Scientist: A tyrosine on a helix of our target, a universal stress protein from unclassified Limnohabitans, meets two helices of an 84-residue minibinder.

The target sequence is: MTMFKKILVPTDGSDTSKKAVATALQLALERKSQVRLIHAIDELAYVSSHEYAGEMVGYAREYGAKILAEGLEFMKSMGVEGDTKLIDFAGARLGDTVADEALSWGADLIVLGTHGRRGIGRFLLGSGAEQVTRLAPVPVLMVRNPEAKDS

The starting binder is: GEEELKKFRKLRRKVFKEAMKELRKIAESDTFEKQLRILQKIAEAETVEELEEVLKELKELFPEHKEVVENLIKKIRELIEEYQ

Predicted starting complex, target first:
Amino acid sequence: MTMFKKILVPTDGSDTSKKAVATALQLALERKSQVRLIHAIDELAYVSSHEYAGEMVGYAREYGAKILAEGLEFMKSMGVEGDTKLIDFAGARLGDTVADEALSWGADLIVLGTHGRRGIGRFLLGSGAEQVTRLAPVPVLMVRNPEAKDS
Amino acid sequence: GEEELKKFRKLRRKVFKEAMKELRKIAESDTFEKQLRILQKIAEAETVEELEEVLKELKELFPEHKEVVENLIKKIRELIEEYQ
Repeated sequence: MTMFKKILVPTDGSDTSKKAVATALQLALERKSQVRLIHAIDELAYVSSHEYAGEMVGYAREYGAKILAEGLEFMKSMGVEGDTKLIDFAGARLGDTVADEALSWGADLIVLGTHGRRGIGRFLLGSGAEQVTRLAPVPVLMVRNPEAKDS
Repeated sequence: GEEELKKFRKLRRKVFKEAMKELRKIAESDTFEKQLRILQKIAEAETVEELEEVLKELKELFPEHKEVVENLIKKIRELIEEYQ
């Protein structure tokens, strides 16, 4: 049985998520996998911006498209097959959104970035990463970024 | 009153547009959440004092982009001075 043929990678443009993307692409090269990069936006998060909500959503979408375009270019430069998808989860939980995408696309692995904490000696999950891991319908590969700064 | 609120909202709109224009020049994708945070704080500001607090945060959030930050701070201060 061949595993890790369709790898789903949530990305937010952070150094942590970029390391997760790089790891997923390297694994995909070794296994000749397809990769789907996703970026999720909660458009309802901008309701409190009132008369600016539309401009905030537009800005978020523009930025998400830029993150995904850069990731797609990186995939192509490495010779990895794949695509990207920008998702609006409209106030739903991020973990449910990622789980639904994994099921609908047929992912058999999710690769996810997480932060390391210097000086404490512990590995702490962000609330989004914890939720995705808990709700994932497939294996999750956690990629640590030990050089990420607290902030 | 209503006239003062309307005048402040015009100031806030100008500040928001300048911030969006200048912050968009920052190319690094890992600054996006910081840029959105700034824009949201401006959009939610209800007083000039709250807009001034955004200036302090700008200096702290983008340490590697001094030119953009200093230009934006200058423009926001000019808008606040014209308002007052």

Colleague: That is target Tyr59. Binder Met20 and Arg24 rest against it from helix 1, and Gln35 hydrogen-bonds to it from helix 2. All structures and outcomes here are computed, not measured.

Scientist: Good or bad for binding: A27L, E33D and E44Q together?

Colleague: Good, by prediction, and this mutant becomes the running best. In the binder's loop, Ala27 only grazes target Lys66, whereas Leu27 lies against target Tyr59 and Tyr63. On helix 2, Asp33 no longer sits near the like charge of target Asp12, and Gln44 keeps the hydrogen bond to target Ser48. Better packing and less repulsion may both help, but no edit is isolated.

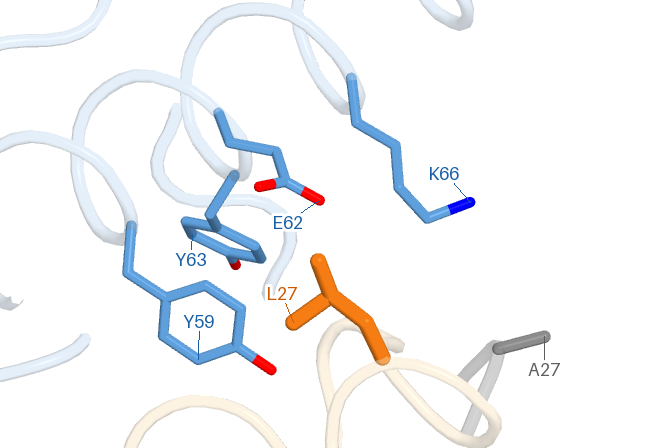
A27L beside target Tyr59, Tyr63 and Lys66, with the old binder overlaid on the new pose, the old side chain gray, the new orange and target residues blue. In every panel, a dashed line is a polar contact in that particular model; the text follows the consensus of the predictions, so the two can differ.

Scientist: Suppose F32R is introduced. What happens to binding?

Colleague: It is predicted to weaken greatly. Phe32, on binder helix 2, nestles against target Ala60 and Tyr63. Arginine keeps Tyr63 and hydrogen-bonds to target His39, but loses Ala60. This largely nonpolar patch probably suits a phenyl ring better than a charge.

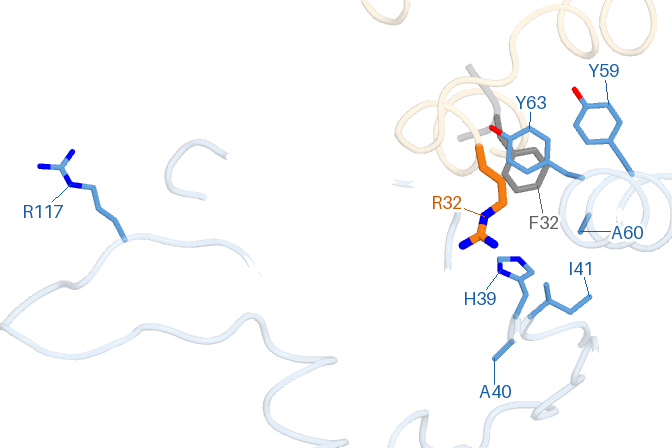
F32R with target His39, Ala60 and Tyr63.

Scientist: Sort Q35Y: stronger binder, weaker binder, or no change?

Colleague: A much weaker binder, as modelled. Tyrosine still touches target Tyr59 but lacks glutamine's hydrogen bond, and binder Met20 loses target Glu55. The bulky ring may disturb the local fit.

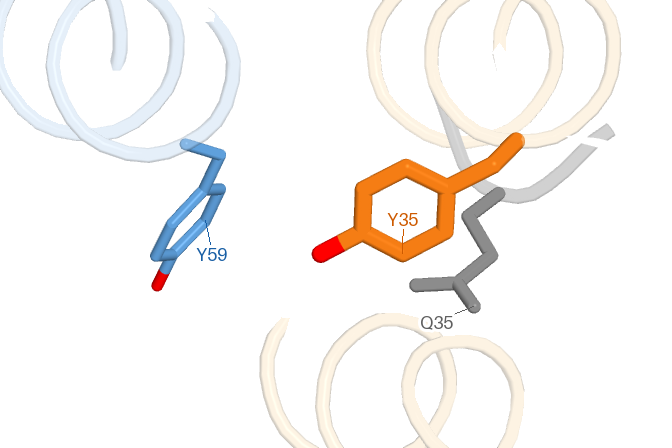
Q35Y beside target Tyr59.

Scientist: Is L27Y good or bad for binding?

Colleague: Bad, the prediction says. The binder's loop residue trades target Tyr59 and Tyr63 for Lys66, suggesting that leucine fits against those rings better than another ring does.

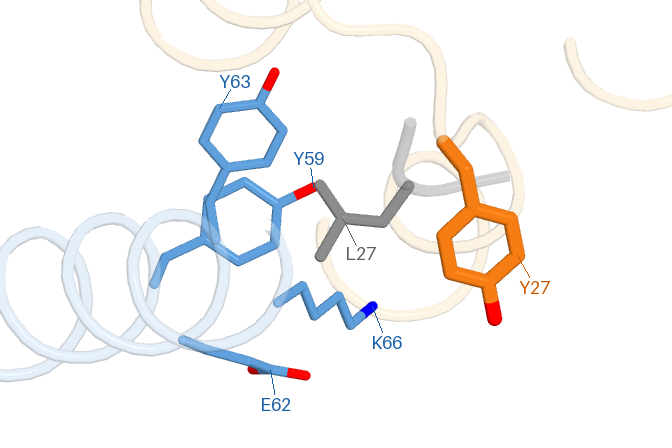
L27Y with target Tyr59, Tyr63 and Lys66.

Scientist: What would L36I do?

Colleague: It is expected to improve binding, and this mutant becomes the running best. On binder helix 2, Leu36 contacts target Tyr46, while Ile36 also reaches target Met56. Binder Gln40 meets Met56 too, giving up its hydrogen bond to target Ser48. Branching nearer the backbone seems to suit this hydrophobic surface.

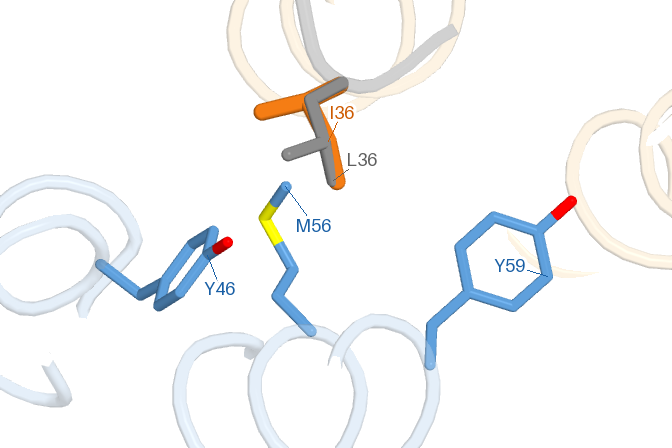
L36I with target Tyr46, Met56 and Tyr59.

Scientist: Stronger, weaker or unchanged with D33T?

Colleague: Essentially unchanged in the prediction, so Asp33 stays. In the running best it forms a salt bridge with target Arg117, while threonine finds no lasting partner. That bridge apparently adds little.

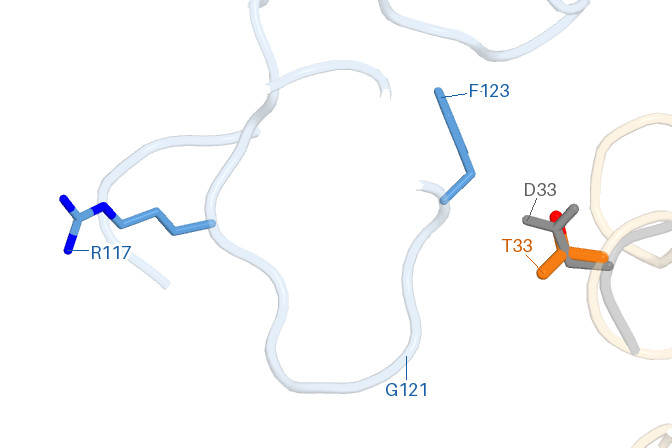
D33T near target Arg117, Gly121 and Phe123.

Scientist: Good or bad: F32V, I36W and Q40L?

Colleague: Very bad for predicted binding. Along binder helix 2, Val32 keeps target Tyr63 but loses Ala60 and Arg117, Trp36 extends to Ala60, and Leu40 cannot make Gln40's hydrogen bond to the backbone of target Ala45. Added bulk at one position apparently fails to offset the losses, though the blame can't be divided.

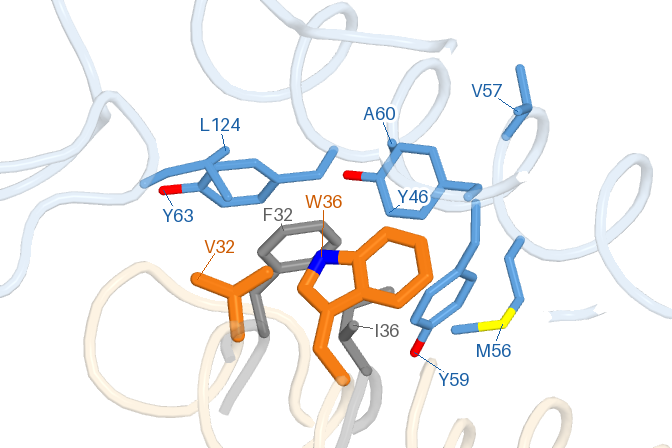
I36W and F32V with target Tyr46, Met56, Ala60 and Tyr63.

Scientist: Suppose the binder carries Q35K.

Colleague: Binding is predicted to weaken. Lysine both touches and hydrogen-bonds to target Tyr59, as glutamine does, so its own contacts don't explain the drop. Losses elsewhere may matter, including binder Arg12's salt bridge to target Glu51.

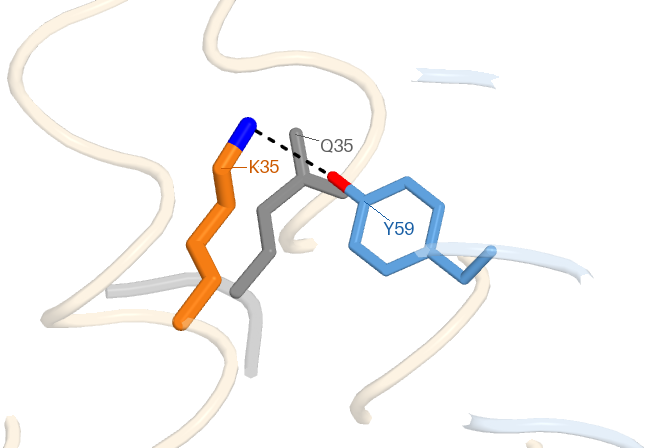
Q35K beside target Tyr59.

Scientist: Which bin for R13I, F32H and D33E: stronger, weaker or no change?

Colleague: Far weaker, as computed. On binder helix 1, Ile13 loses arginine's salt bridge to target Glu55. The smaller, more polar His32 retains only target Tyr63, and Glu33 drops the bridge to target Arg117. Since losing that bridge alone costs little, the other edits are likelier causes.

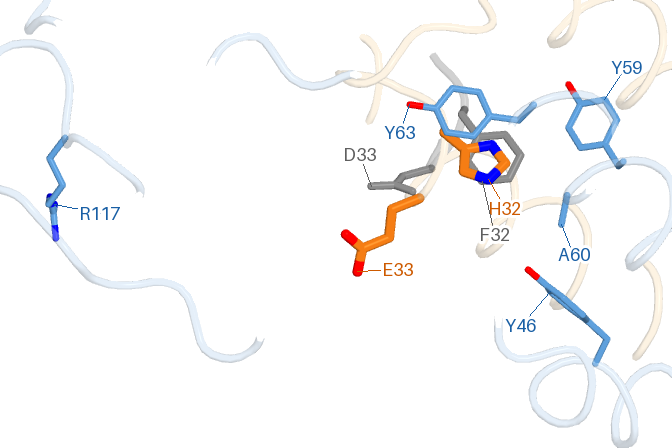
F32H and D33E with target Ala60, Tyr63 and Arg117.

Scientist: Are F16V, M20W and Q44Y together good or bad?

Colleague: Very bad, by prediction. On binder helix 1, Phe16 spans target Tyr52, Glu55 and Met56, while valine reaches only Tyr52. Trp20 swaps target Glu55 for Glu62, and Tyr44 bonds to the backbone of target Ser48. Binder Arg24 and Leu27 both lose target Tyr59, perhaps crowded out by tryptophan, though no mutant tests that alone.

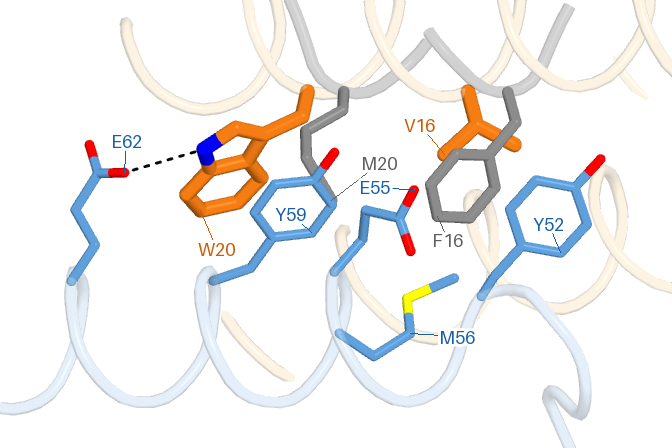
F16V and M20W with target Tyr52, Glu55, Met56, Tyr59 and Glu62.

Scientist: What happens if L27Q is introduced?

Colleague: Modelled binding weakens. Binder Leu27 lies across target Tyr59, Glu62 and Tyr63, whereas glutamine hydrogen-bonds to target Lys66. Such bonds compete with water and probably can't repay the lost packing.

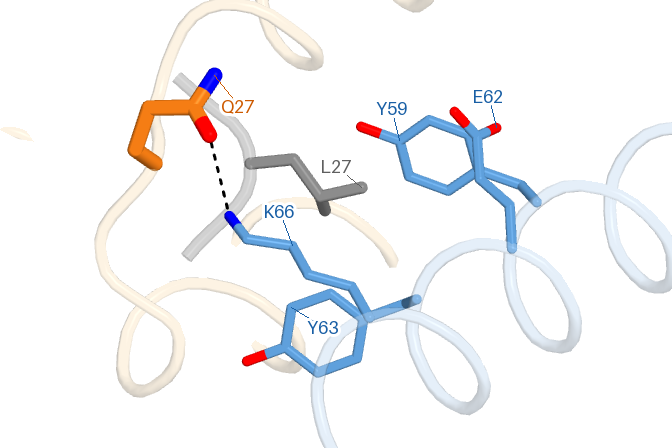
L27Q with target Tyr59, Glu62, Tyr63 and Lys66.

Scientist: Sort R9K, R13K and M20Q: stronger, weaker or no change?

Colleague: No real change is predicted, so the running best stands. On binder helix 1, position 9 still only skims the target. Lys13 keeps the backbone hydrogen bond with target Tyr52 but loses the packing there and the bridge to target Glu55. Gln20 leaves Glu55 yet holds target Tyr59. These Glu55 contacts seem dispensable.

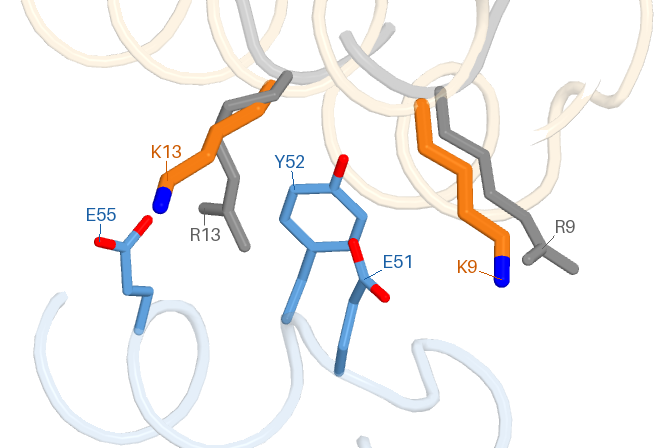
R13K and R9K with target Glu51, Tyr52 and Glu55.

Scientist: Good or bad for binding: Q35I?

Colleague: Bad, as modelled. Isoleucine touches target Tyr59 without hydrogen-bonding to it. Since lysine keeps that bond and also falls short, glutamine probably offers a useful combination of shape, polarity and neutrality.

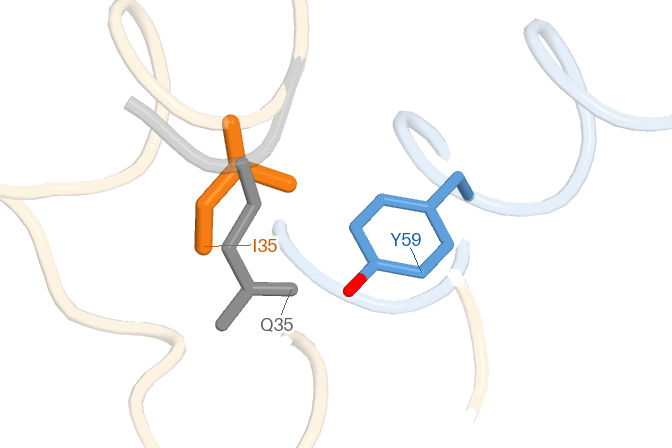
Q35I beside target Tyr59.

Scientist: Suppose L27R, D33E and Q40M come together.

Colleague: Binding is expected to weaken. Binder Arg27 leaves the target's tyrosines and merely brushes its Glu70. Glu33 loses target Arg117, and Met40 keeps target Met56 but not the bond to Ala45's backbone. The loop's lost packing echoes earlier mutants, but may not be the whole cause.

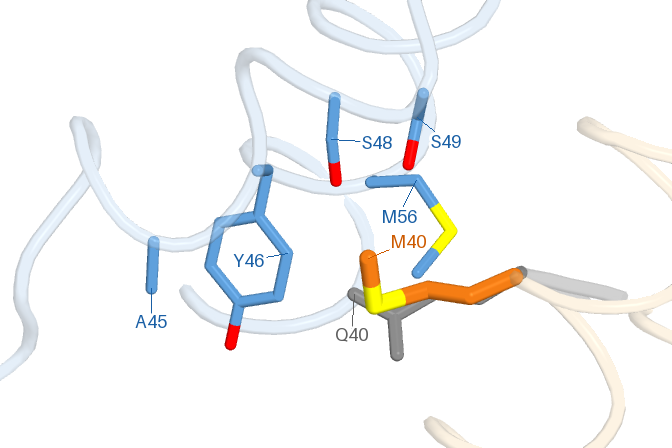
Q40M with target Ala45, Ser48 and Met56.

Scientist: Stronger, weaker or unchanged with L27E?

Colleague: Weaker, by prediction. Glutamate gives up leucine's contacts and hardly reaches target Lys66, despite their opposite charges. Again, this spot seems to prefer a nonpolar side chain.

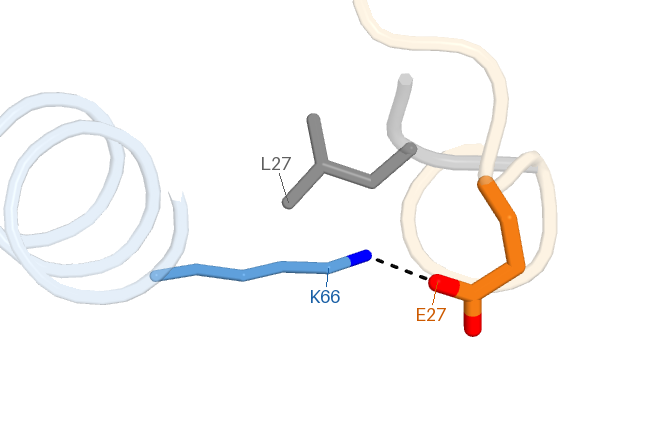
L27E near target Lys66, with the old binder overlaid on the new pose.

Scientist: Good or bad: R24K, L27G and F32Y?

Colleague: Very bad for computed binding. On binder helix 1, Lys24 keeps the salt bridge to target Glu62 but loses the backbone hydrogen bond with target Tyr59. Gly27 has no side chain to bury and may loosen the loop. Tyr32 holds target Ala60 and Tyr63 but loses Arg117. Any of these could contribute.

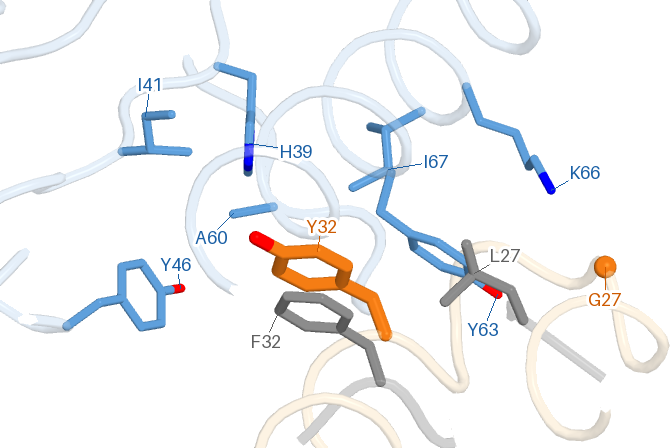
F32Y and L27G with target Ala60, Tyr63 and Lys66.

Scientist: What would F16L do to binding?

Colleague: Little, the prediction says, and Phe16 stays. Leucine keeps target Tyr52 but loses Glu55 and Met56. Binder Met20 picks up Met56, which may compensate.

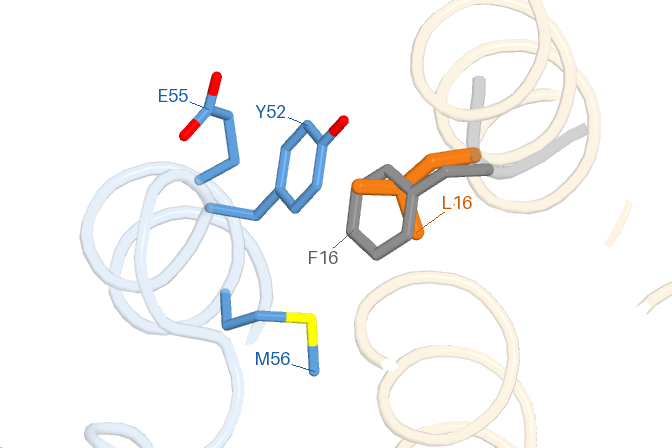
F16L with target Tyr52, Glu55 and Met56.

Scientist: Which bin does R12L belong in?

Colleague: No appreciable change, as modelled, so it isn't carried forward. Arg12, on binder helix 1, pairs with target Glu51 and both leans on and hydrogen-bonds to target Tyr52. Leucine only grazes Tyr52, so those contacts appear to add little overall.

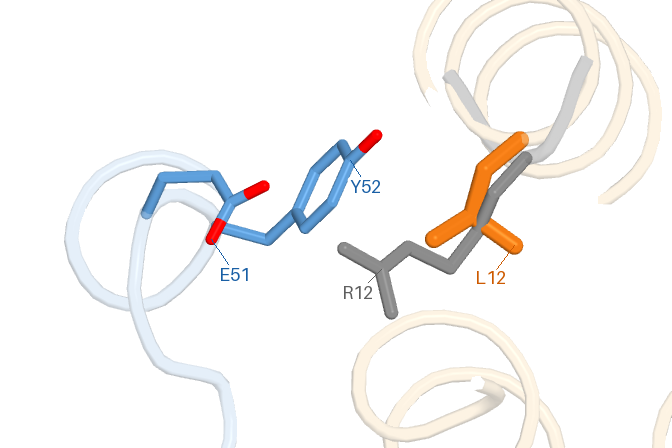
R12L with target Glu51 and Tyr52.

Scientist: Which design comes out best overall?

Colleague: The one carrying A27L, E33D, L36I and E44Q. It is predicted to bind far better than the start, with a confidently modelled interface.

Its sequence is: GEEELKKFRKLRRKVFKEAMKELRKILESDTFDKQIRILQKIAQAETVEELEEVLKELKELFPEHKEVVENLIKKIRELIEEYQ

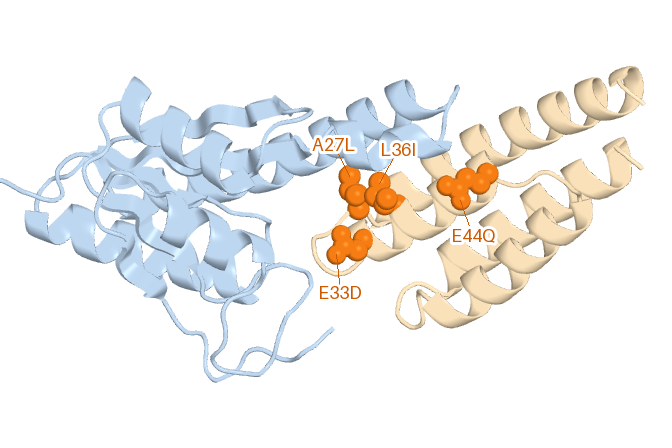
The final complex, with the target pale blue, the binder pale orange and side chains that differ from the start as orange spheres.

Scientist: What does this target want from a binder?

Colleague: The predictions favor well-fitted nonpolar side chains on the binder: Leu27 against target Tyr59 and Tyr63, Phe32 against target Ala60 and Tyr63, and Ile36 against target Tyr46 and Met56. They also favor neutral, hydrogen-bonding Gln35 beside target Tyr59. Binder Gln40 and Gln44 add hydrogen bonds to target Ala45 and Ser48, though their separate worth is untested.

Binder positions 12, 16 and 33 each tolerate a substitution, as do 9, 13 and 20 together, even when salt bridges are lost. The predictions argue against polar, charged or aromatic replacements for Leu27, against arginine in place of Phe32, and against trading Gln35 for tyrosine, lysine or isoleucine. Every mutant lacking Phe32 fares far worse, albeit mostly alongside other edits, so they favor keeping that ring.